Researcher: How does the starting nanobody sit on its target, the plant thioredoxin H2-2?

Target: MMVINFTASWCGPCRTIEPAIKVLAAKFTDVIFVKIDVDELMSVSEEWKVQTMPTFVLVKKGMEVDKVVGAKKDELQRKIERQRF

Starting design: QVQLVESGGGSVQAGGSLRLSCAASGRPLSTYFTAWFRQAPGKERENVAVILPGGGSTYYAESVKGRFTISRDNAKNTVYLQMNSLKPEDTAVYYCAAFLLIPRDKPNYDENFYWGQGTQVTVSS

Predicted complex (target, then binder):
Amino acid sequence: MMVINFTASWCGPCRTIEPAIKVLAAKFTDVIFVKIDVDELMSVSEEWKVQTMPTFVLVKKGMEVDKVVGAKKDELQRKIERQRF
Amino acid sequence: QVQLVESGGGSVQAGGSLRLSCAASGRPLSTYFTAWFRQAPGKERENVAVILPGGGSTYYAESVKGRFTISRDNAKNTVYLQMNSLKPEDTAVYYCAAFLLIPRDKPNYDENFYWGQGTQVTVSS
């Protein structure tokens, strides 16, 4: 499973949640946490219509299985726990 | 239509190294997310490394970080997994995959996920 973090360098809440993402990565060692900078991979970001940052997309086999809009660390952890099996 | 063929698997003692290759035909891997997965007996297949399209940023599962390196050679249309400091827990069939990310709300999903046949890696203590 992958967790895609749609982020930007100018996004304050994205920077604020980074320590929590590191804790989640250490906890869920079988999950890959990927950052996509919306200004560097605009074609992917536009296709996903990301309007709020950060946005986290949980992905299995290339397909979205869940999404968290905003810097909601507890919701993200809960959804990872539900989807990783 | 992408076909993937893994190679480079084998048996090695703990602490050793192996390099896996994933040769692609049909389409350039540089336009796809490319990943290595592994499956140990009786366990679910898990993603261990991914390389992004274009610039080739790389990401790893924490369990392999610092020991495994994914890379892409665009001229050879091939992705590699360099595995160092191997542990018995790394014993698995390793699969290469190539895919696009598709939002769930798109009405027309084309097949966008391709697997290789797998290559066995066995790490003995």
């Amino acid at each position: 499973m992958m967790v895609i973090n749609f982020t930007a360098s100018w996004c304050g809440p994205c920077r604020t949640i980074e320590p929590a993402i590191k804790v989640l990565a250490a906890k869920f060692t079988d999950v890959i946490f990927v950052k996509i900078d919306v200004d560097e991979l605009m074609s992917v970001s536009e296709e996903w219509k990301v309007q709020t940052m950060p946005t986290f997309v949980l992905v299995k086999k290339g397909m979205e299985v869940d999404k968290v809009v905003g810097a909601k660390k507890d919701e993200l952890q809960r959804k990872i726990e539900r989807q990783r099996f | 239509q992408v076909q993937l063929v893994e190679s480079g698997g084998g048996s090695v003692q703990a602490g050793g190294s192996l390099r896996l290759s994933c040769a692609a035909s049909g389409r350039p891997l540089s336009t796809y997310f490319t990943a290595w997965f592994r499956q140990a007996p009786g366990k679910e297949r898990e993603n261990v490394a991914v390389i992004l399209p274009g610039g080739g940023s790389t990401y790893y599962a924490e369990s392999v970080k610092g020991r495994f390196t994914i890379s892409r050679d665009n001229a050879k249309n091939t992705v590699y997994l360099q595995m160092n400091s191997l542990k018995p827990e790394d014993t698995a069939v390793y699969y290469c995959a190539a895919f696009l990310l598709i939002p769930r709300d798109k009405p027309n999903y084309d097949e966008n996920f391709y697997w290789g046949q797998g290559t066995q890696v066995t790490v003995s203590s």

Modeller: Structures here are computed, and so is every judgement that binding rises, falls or holds; nothing is measured. Numbering runs sequentially along each chain, without an antibody scheme.

In CDR3, the binder's Phe99 lies against target Met2 and Gly62, while its Leu101 reaches target Ile4, Trp48, Val59 and Gly62. The loop also hydrogen-bonds to target Gly62 and Glu64. CDR1, CDR2 and the framework cover the target's stretch from Thr29 to Ile36.

Researcher: Is a mutant with tyrosine in place of both Leu52 and Pro103 worth pursuing?

Modeller: No, it is predicted to bind far worse. Leu52 in CDR2 normally rests on target Val34, and Pro103 in CDR3 on target Glu47 and Trp48. The tyrosines may be too bulky, but without a reliable pose the cause is uncertain.

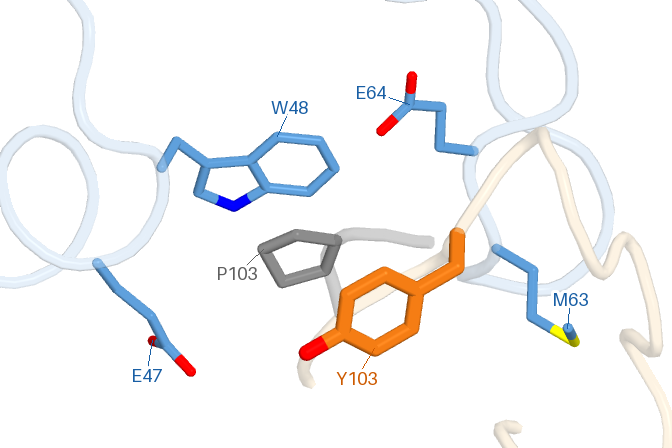
Tyrosine in place of Pro103, overlaid on the earlier pose near target Glu47 and Trp48, with the old side chain gray, the new one orange and target residues blue. Dashes in these pictures mark polar contacts in a single prediction; the text follows the consensus of the predictions, so the two can differ.

Researcher: How do tyrosine in place of Ile102 and asparagine in place of Arg104 alter recognition?

Modeller: Predicted recognition worsens. Asn104 still hydrogen-bonds to target Glu64, but Tyr102 leans on target Glu47 and gives up the backbone bond to target Gly62. The binder's Leu101 also loses target Val59, suggesting the loop sits less snugly.

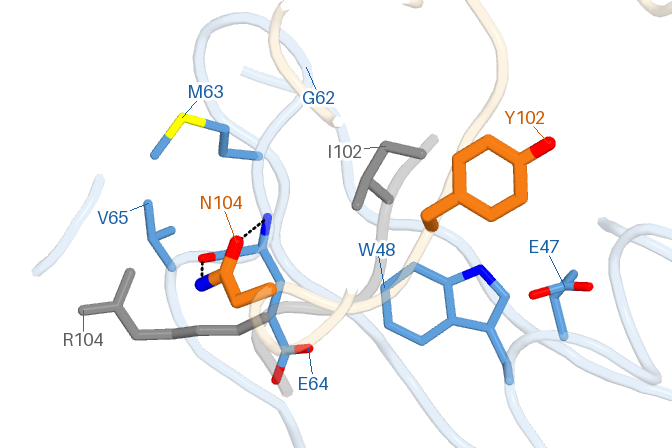
Tyrosine in place of Ile102 and asparagine in place of Arg104, with target Glu47, Gly62 and Glu64.

Researcher: Is binding preserved with arginine in place of Leu52, phenylalanine in place of Tyr59, glutamate in place of Phe99 and threonine in place of Tyr109?

Modeller: No, predicted binding falls sharply, and the pose is unresolved. Charges replace greasy side chains facing target Val34 and Met2, where shedding their water would probably be costly. Residue 59 also loses its hydroxyl, and residue 109 the ring that meets target Met63.

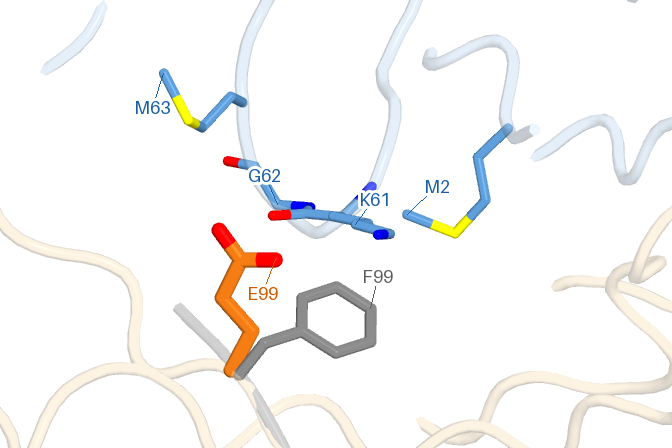
Glutamate in place of Phe99, overlaid on the earlier pose near target Met2 and Gly62.

Researcher: Do we gain binding from asparagine in place of Tyr59, isoleucine in place of both Leu100 and Arg104, and phenylalanine in place of Pro103?

Modeller: No, the mutant is predicted to lose binding, and it has no dependable pose. Leu100 only grazes the target, so likelier causes are removing the ring over target Val34, removing the arginine beside target Glu64, or crowding target Trp48.

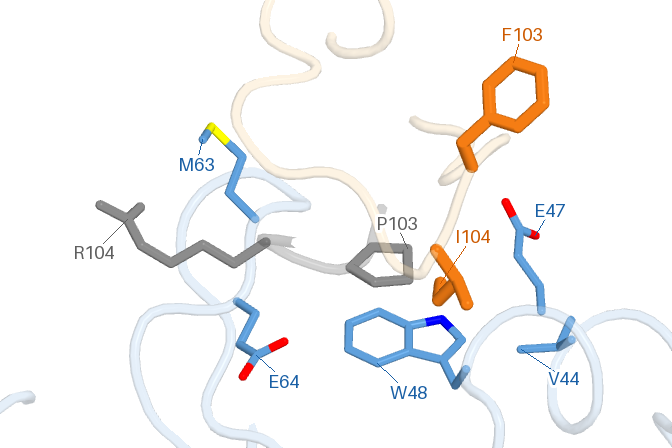
Isoleucine in place of Arg104 and phenylalanine in place of Pro103, overlaid on the earlier pose near target Trp48 and Glu64.

Researcher: Would I regret ordering arginine in place of Leu101 with glutamate in place of Pro103?

Modeller: Probably; computed binding is much worse. The placement is uncertain, but arginine would bring charge into the hydrophobic patch around target Ile4 and Trp48, and glutamate could repel target Glu47.

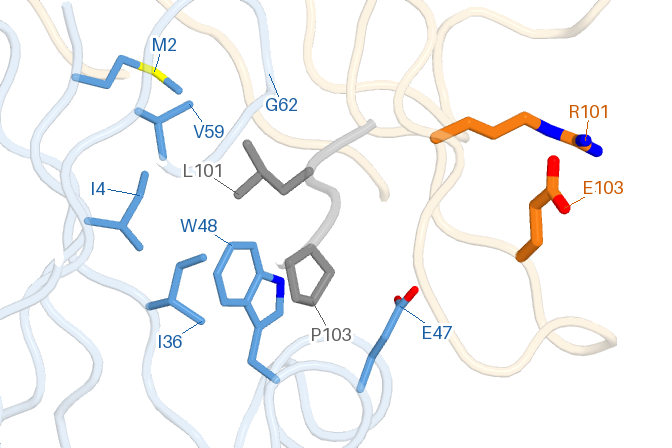
Arginine in place of Leu101 and glutamate in place of Pro103, overlaid on the earlier pose near target Ile4, Glu47 and Trp48.

Researcher: Is tryptophan in place of Tyr59, with tyrosine in place of Phe113, worth pursuing?

Modeller: No, expect far weaker binding. Tyr59 covers target Val34 and hydrogen-bonds to the backbone of target Lys35, while Phe113 in CDR3 meets target Lys61 and Gly62. Both swaps add bulk that may not fit, though no trustworthy pose confirms this.

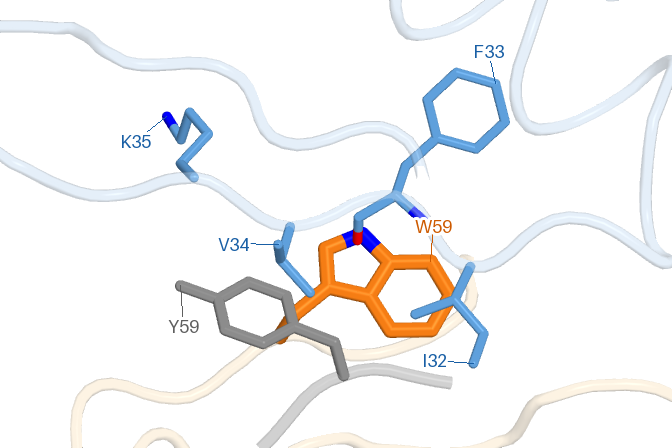
Tryptophan in place of Tyr59, with target Val34 and Lys35.

Researcher: What do valine in place of Ile102 and arginine in place of Pro103 do to recognition?

Modeller: Predicted recognition improves, making this the current lead. Val102 keeps the backbone bond to target Gly62, adds one to target Glu64 and rests on target Met63, which the binder's Tyr109 leaves. Arg103 stays against target Trp48 and hydrogen-bonds to the backbone of target Glu47, despite the like charge of target Lys49 nearby. Closer backbone pairing may explain the gain, but the swaps aren't separated.

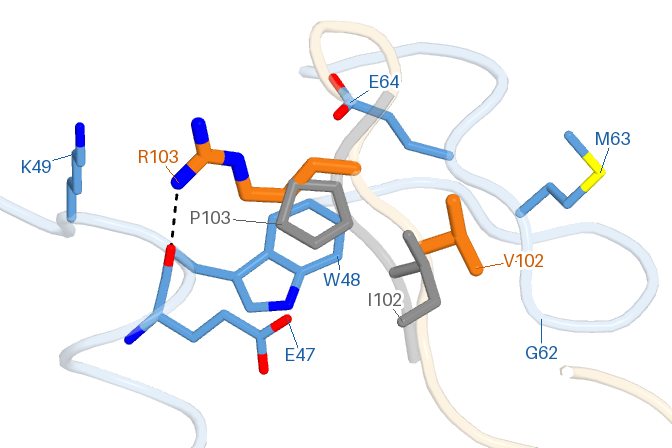
Valine in place of Ile102 and arginine in place of Pro103, with target Glu47, Trp48, Met63 and Glu64.

Researcher: Does that lead's binding survive isoleucine in place of Val50, valine in place of Leu52 and arginine in place of Tyr59?

Modeller: No, it is greatly reduced in the prediction, with no settled pose. These CDR2 residues cover target Met2, Ile32, Val34 and Lys35. Reshaping the aliphatic pair may spoil the fit, and arginine brings positive charge toward that lysine.

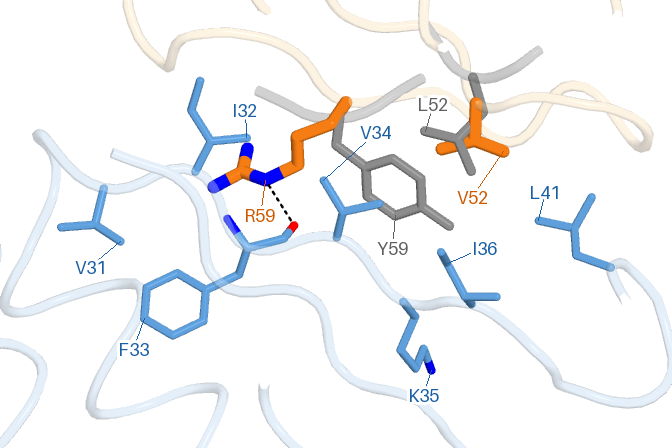
Arginine in place of Tyr59 and valine in place of Leu52, with target Val34 and Lys35.

Researcher: Is a mutant with isoleucine in place of Tyr59, tyrosine in place of Arg103 and glutamate in place of Phe113 a gain for binding?

Modeller: No, it's a large predicted loss. The swaps remove the rings against target Val34 and Lys61, and the arginine that bonds to target Glu47. With the pose in doubt, I can't apportion the damage.

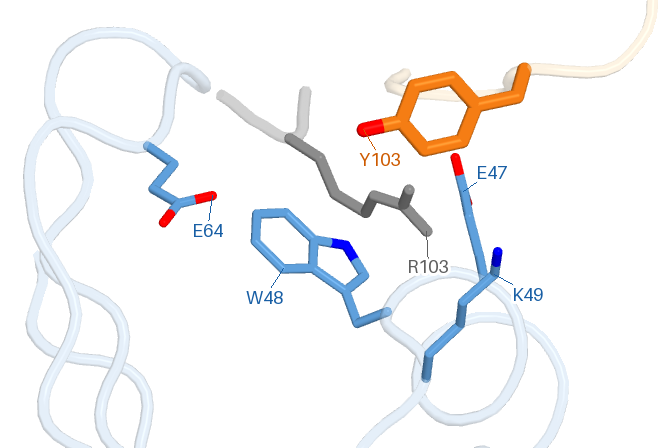
Tyrosine in place of Arg103, overlaid on the earlier pose near target Glu47 and Trp48.

Researcher: Would I regret phenylalanine in place of Val102, proline in place of Arg103 and serine in place of Asn112?

Modeller: Probably; modelled binding gets worse. Phe102 merely brushes the target, losing the backbone bonds to target Gly62 and Glu64. Pro103 cannot hydrogen-bond as arginine does, and Ser112 has no lasting contact. A new salt bridge from the binder's Lys106 to target Glu47 apparently doesn't compensate. As with tyrosine, a ring at 102 seems to disrupt backbone pairing.

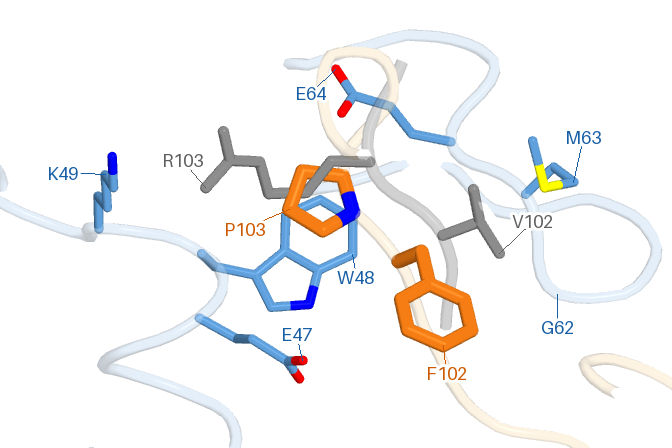
Phenylalanine in place of Val102 and proline in place of Arg103, with target Glu47, Gly62 and Glu64.

Researcher: Should we pursue histidine in place of Phe99, lysine in place of Val102 and arginine in place of Asn108?

Modeller: No, predicted binding is far worse. Lys102 forms a salt bridge with target Glu47, and Arg108 skims target Glu64, but the binder shifts. His99 lets go of target Met2 and Gly62, Leu101 leaves target Ile4, and the loop's hydrogen bonds to target Gly62, Glu64 and the Glu47 backbone vanish. New CDR1 contacts evidently don't make up for that.

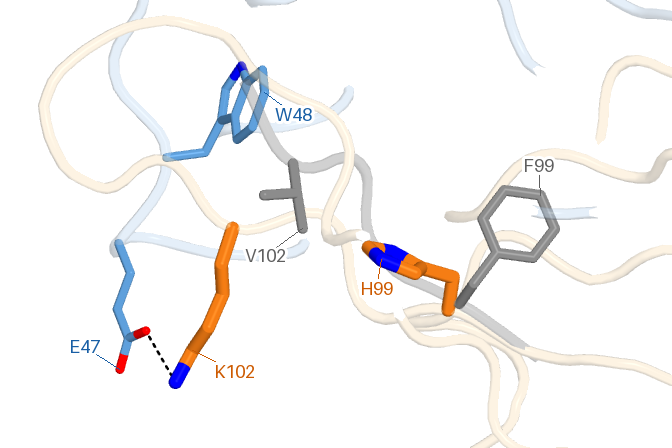
Lysine in place of Val102 and histidine in place of Phe99, with the old binder overlaid on the new pose near target Glu47 and Trp48.

Researcher: How does recognition change with phenylalanine in place of both Tyr59 and Leu100, histidine in place of Asn112 and methionine in place of Phe113?

Modeller: It improves in the prediction, and this becomes the current lead. His112 hydrogen-bonds to the backbone of target Lys61 and nestles against target Gly62 and Met63, all of which asparagine only grazes. That plausibly helps, though it isn't isolated. Met113 keeps contact with target Lys61, and Phe100 remains peripheral. Phe59 still covers target Val34 and Lys35, so the hydroxyl's bond seems dispensable here.

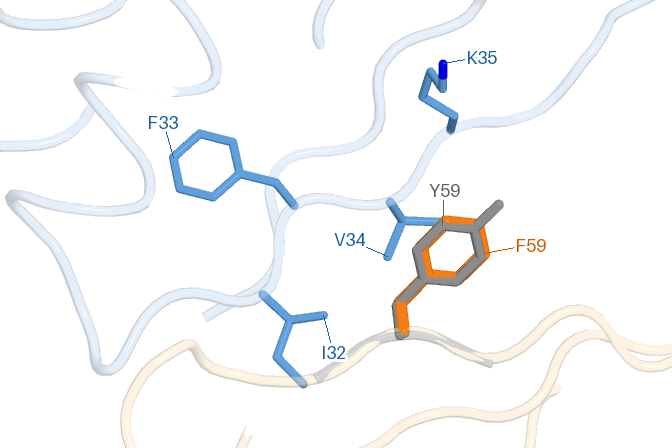
Phenylalanine in place of Tyr59, with target Val34 and Lys35.

Researcher: Is binding preserved with proline in place of Leu52 and glycine in place of Leu101?

Modeller: No, computed binding drops steeply, and no convincing pose emerges. Glycine leaves no side chain to cover target Ile4 and Trp48, while proline may distort CDR2 where leucine meets target Val34 and Leu41.

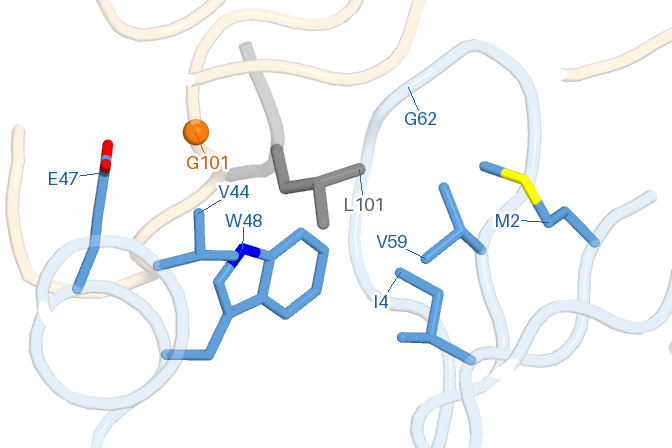
Glycine in place of Leu101, with target Ile4, Trp48 and Val59.

Researcher: Is there a gain from tyrosine in place of Phe59, glycine in place of Leu101, proline in place of Arg103 and serine in place of His112?

Modeller: No, the predicted loss is large and the pose unclear. Tyr59 and Pro103 both fit in the starting design, so I suspect the lost leucine packing on target Ile4 and Trp48, perhaps compounded by losing the side chains that bond to target Glu47 and Lys61.

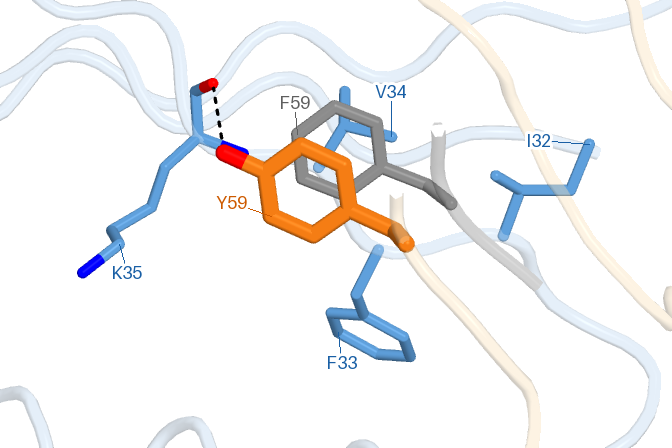
Tyrosine in place of Phe59, with target Val34 and Lys35.

Researcher: Would I regret tyrosine in place of Phe99, threonine in place of Tyr109 and phenylalanine in place of His112?

Modeller: Probably; expected binding is much worse, with no firm pose. Tyr109 has no stable contact in this lead, which points toward the other swaps. Tyr99 adds a hydroxyl near target Met2 and Gly62, and phenylalanine's ring cannot make histidine's bond to target Lys61.

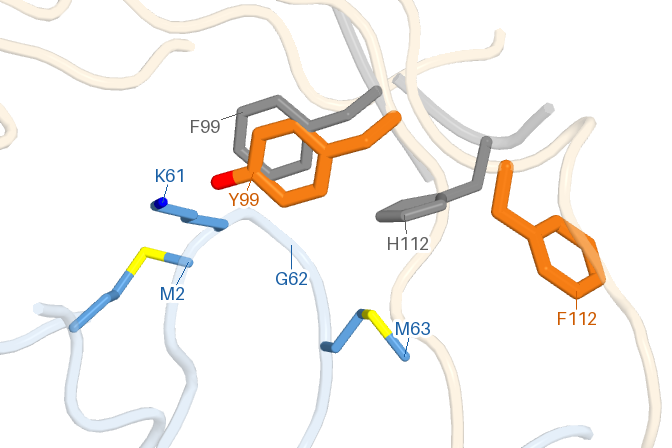
Tyrosine in place of Phe99 and phenylalanine in place of His112, with target Met2, Lys61 and Gly62.

Researcher: Is tryptophan in place of Phe33, with proline in place of Tyr109 and aspartate in place of Glu111, worth pursuing?

Modeller: Yes, it is predicted to bind better and becomes the current lead. In CDR1, Phe33 rests on target Ile36, whereas Trp33 also spans target Met2, Ile4 and Val34. Fuller hydrophobic coverage is the likely reason. Residues 109 and 111 make no sustained contact before or after, although they could influence loop shape.

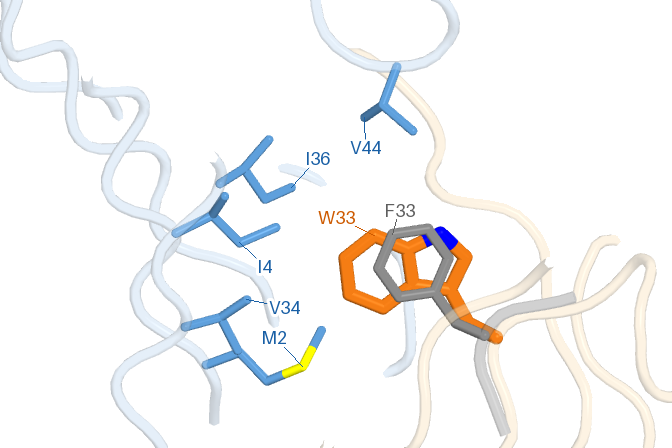
Tryptophan in place of Phe33, with target Met2, Ile4, Val34 and Ile36.

Researcher: How do lysine in place of Leu52, valine in place of Arg103 and aspartate in place of Met113 affect recognition?

Modeller: Predicted recognition worsens greatly, leaving no credible pose. Leu52 now only skims target Val34, Ile36 and Leu41, but a charge may still be unwelcome there. Valine lacks arginine's reach toward target Glu47, and aspartate may replace methionine's packing on target Lys61 poorly, despite the opposite charges.

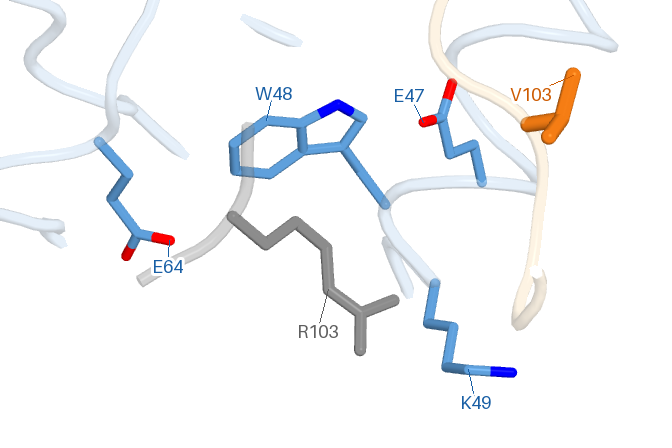
Valine in place of Arg103, overlaid on the earlier pose near target Glu47 and Trp48.

Researcher: Which design comes out best overall?

Modeller: The lead carrying Trp33, Phe59, Phe100, Val102, Arg103, Pro109, Asp111, His112 and Met113. Its modelled interface is confident, and its predicted binding far exceeds the starting design's.

Final design: QVQLVESGGGSVQAGGSLRLSCAASGRPLSTYWTAWFRQAPGKERENVAVILPGGGSTFYAESVKGRFTISRDNAKNTVYLQMNSLKPEDTAVYYCAAFFLVRRDKPNPDDHMYWGQGTQVTVSS

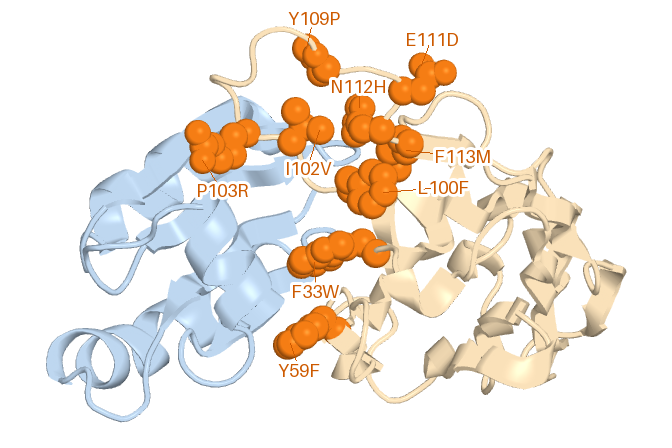
The whole final complex, with the target pale blue, the binder pale orange and side chains that differ from the start as orange spheres.

Researcher: What does this target want from a binder?

Modeller: The predictions favor hydrophobic cover for target Met2, Ile4, Ile32, Val34, Ile36 and Trp48, supplied by the binder's Trp33, Val50, Phe59, Phe99 and Leu101, with Leu52 kept alongside. They also favor hydrogen bonds to the target's backbone: a compact valine at binder position 102 pairing with target Gly62 and Glu64, arginine at 103 reaching target Glu47, and histidine at 112 reaching target Lys61. The binder's Arg104 and Met113 pack on target Glu64 and Lys61 respectively.

They disfavor charged or polar replacements at binder positions 52, 99 and 101, glycine at 101, rings or lysine at 102, aromatics at 103 and acids at 113. Because every mutant combines swaps, these preferences are inferences about individual positions.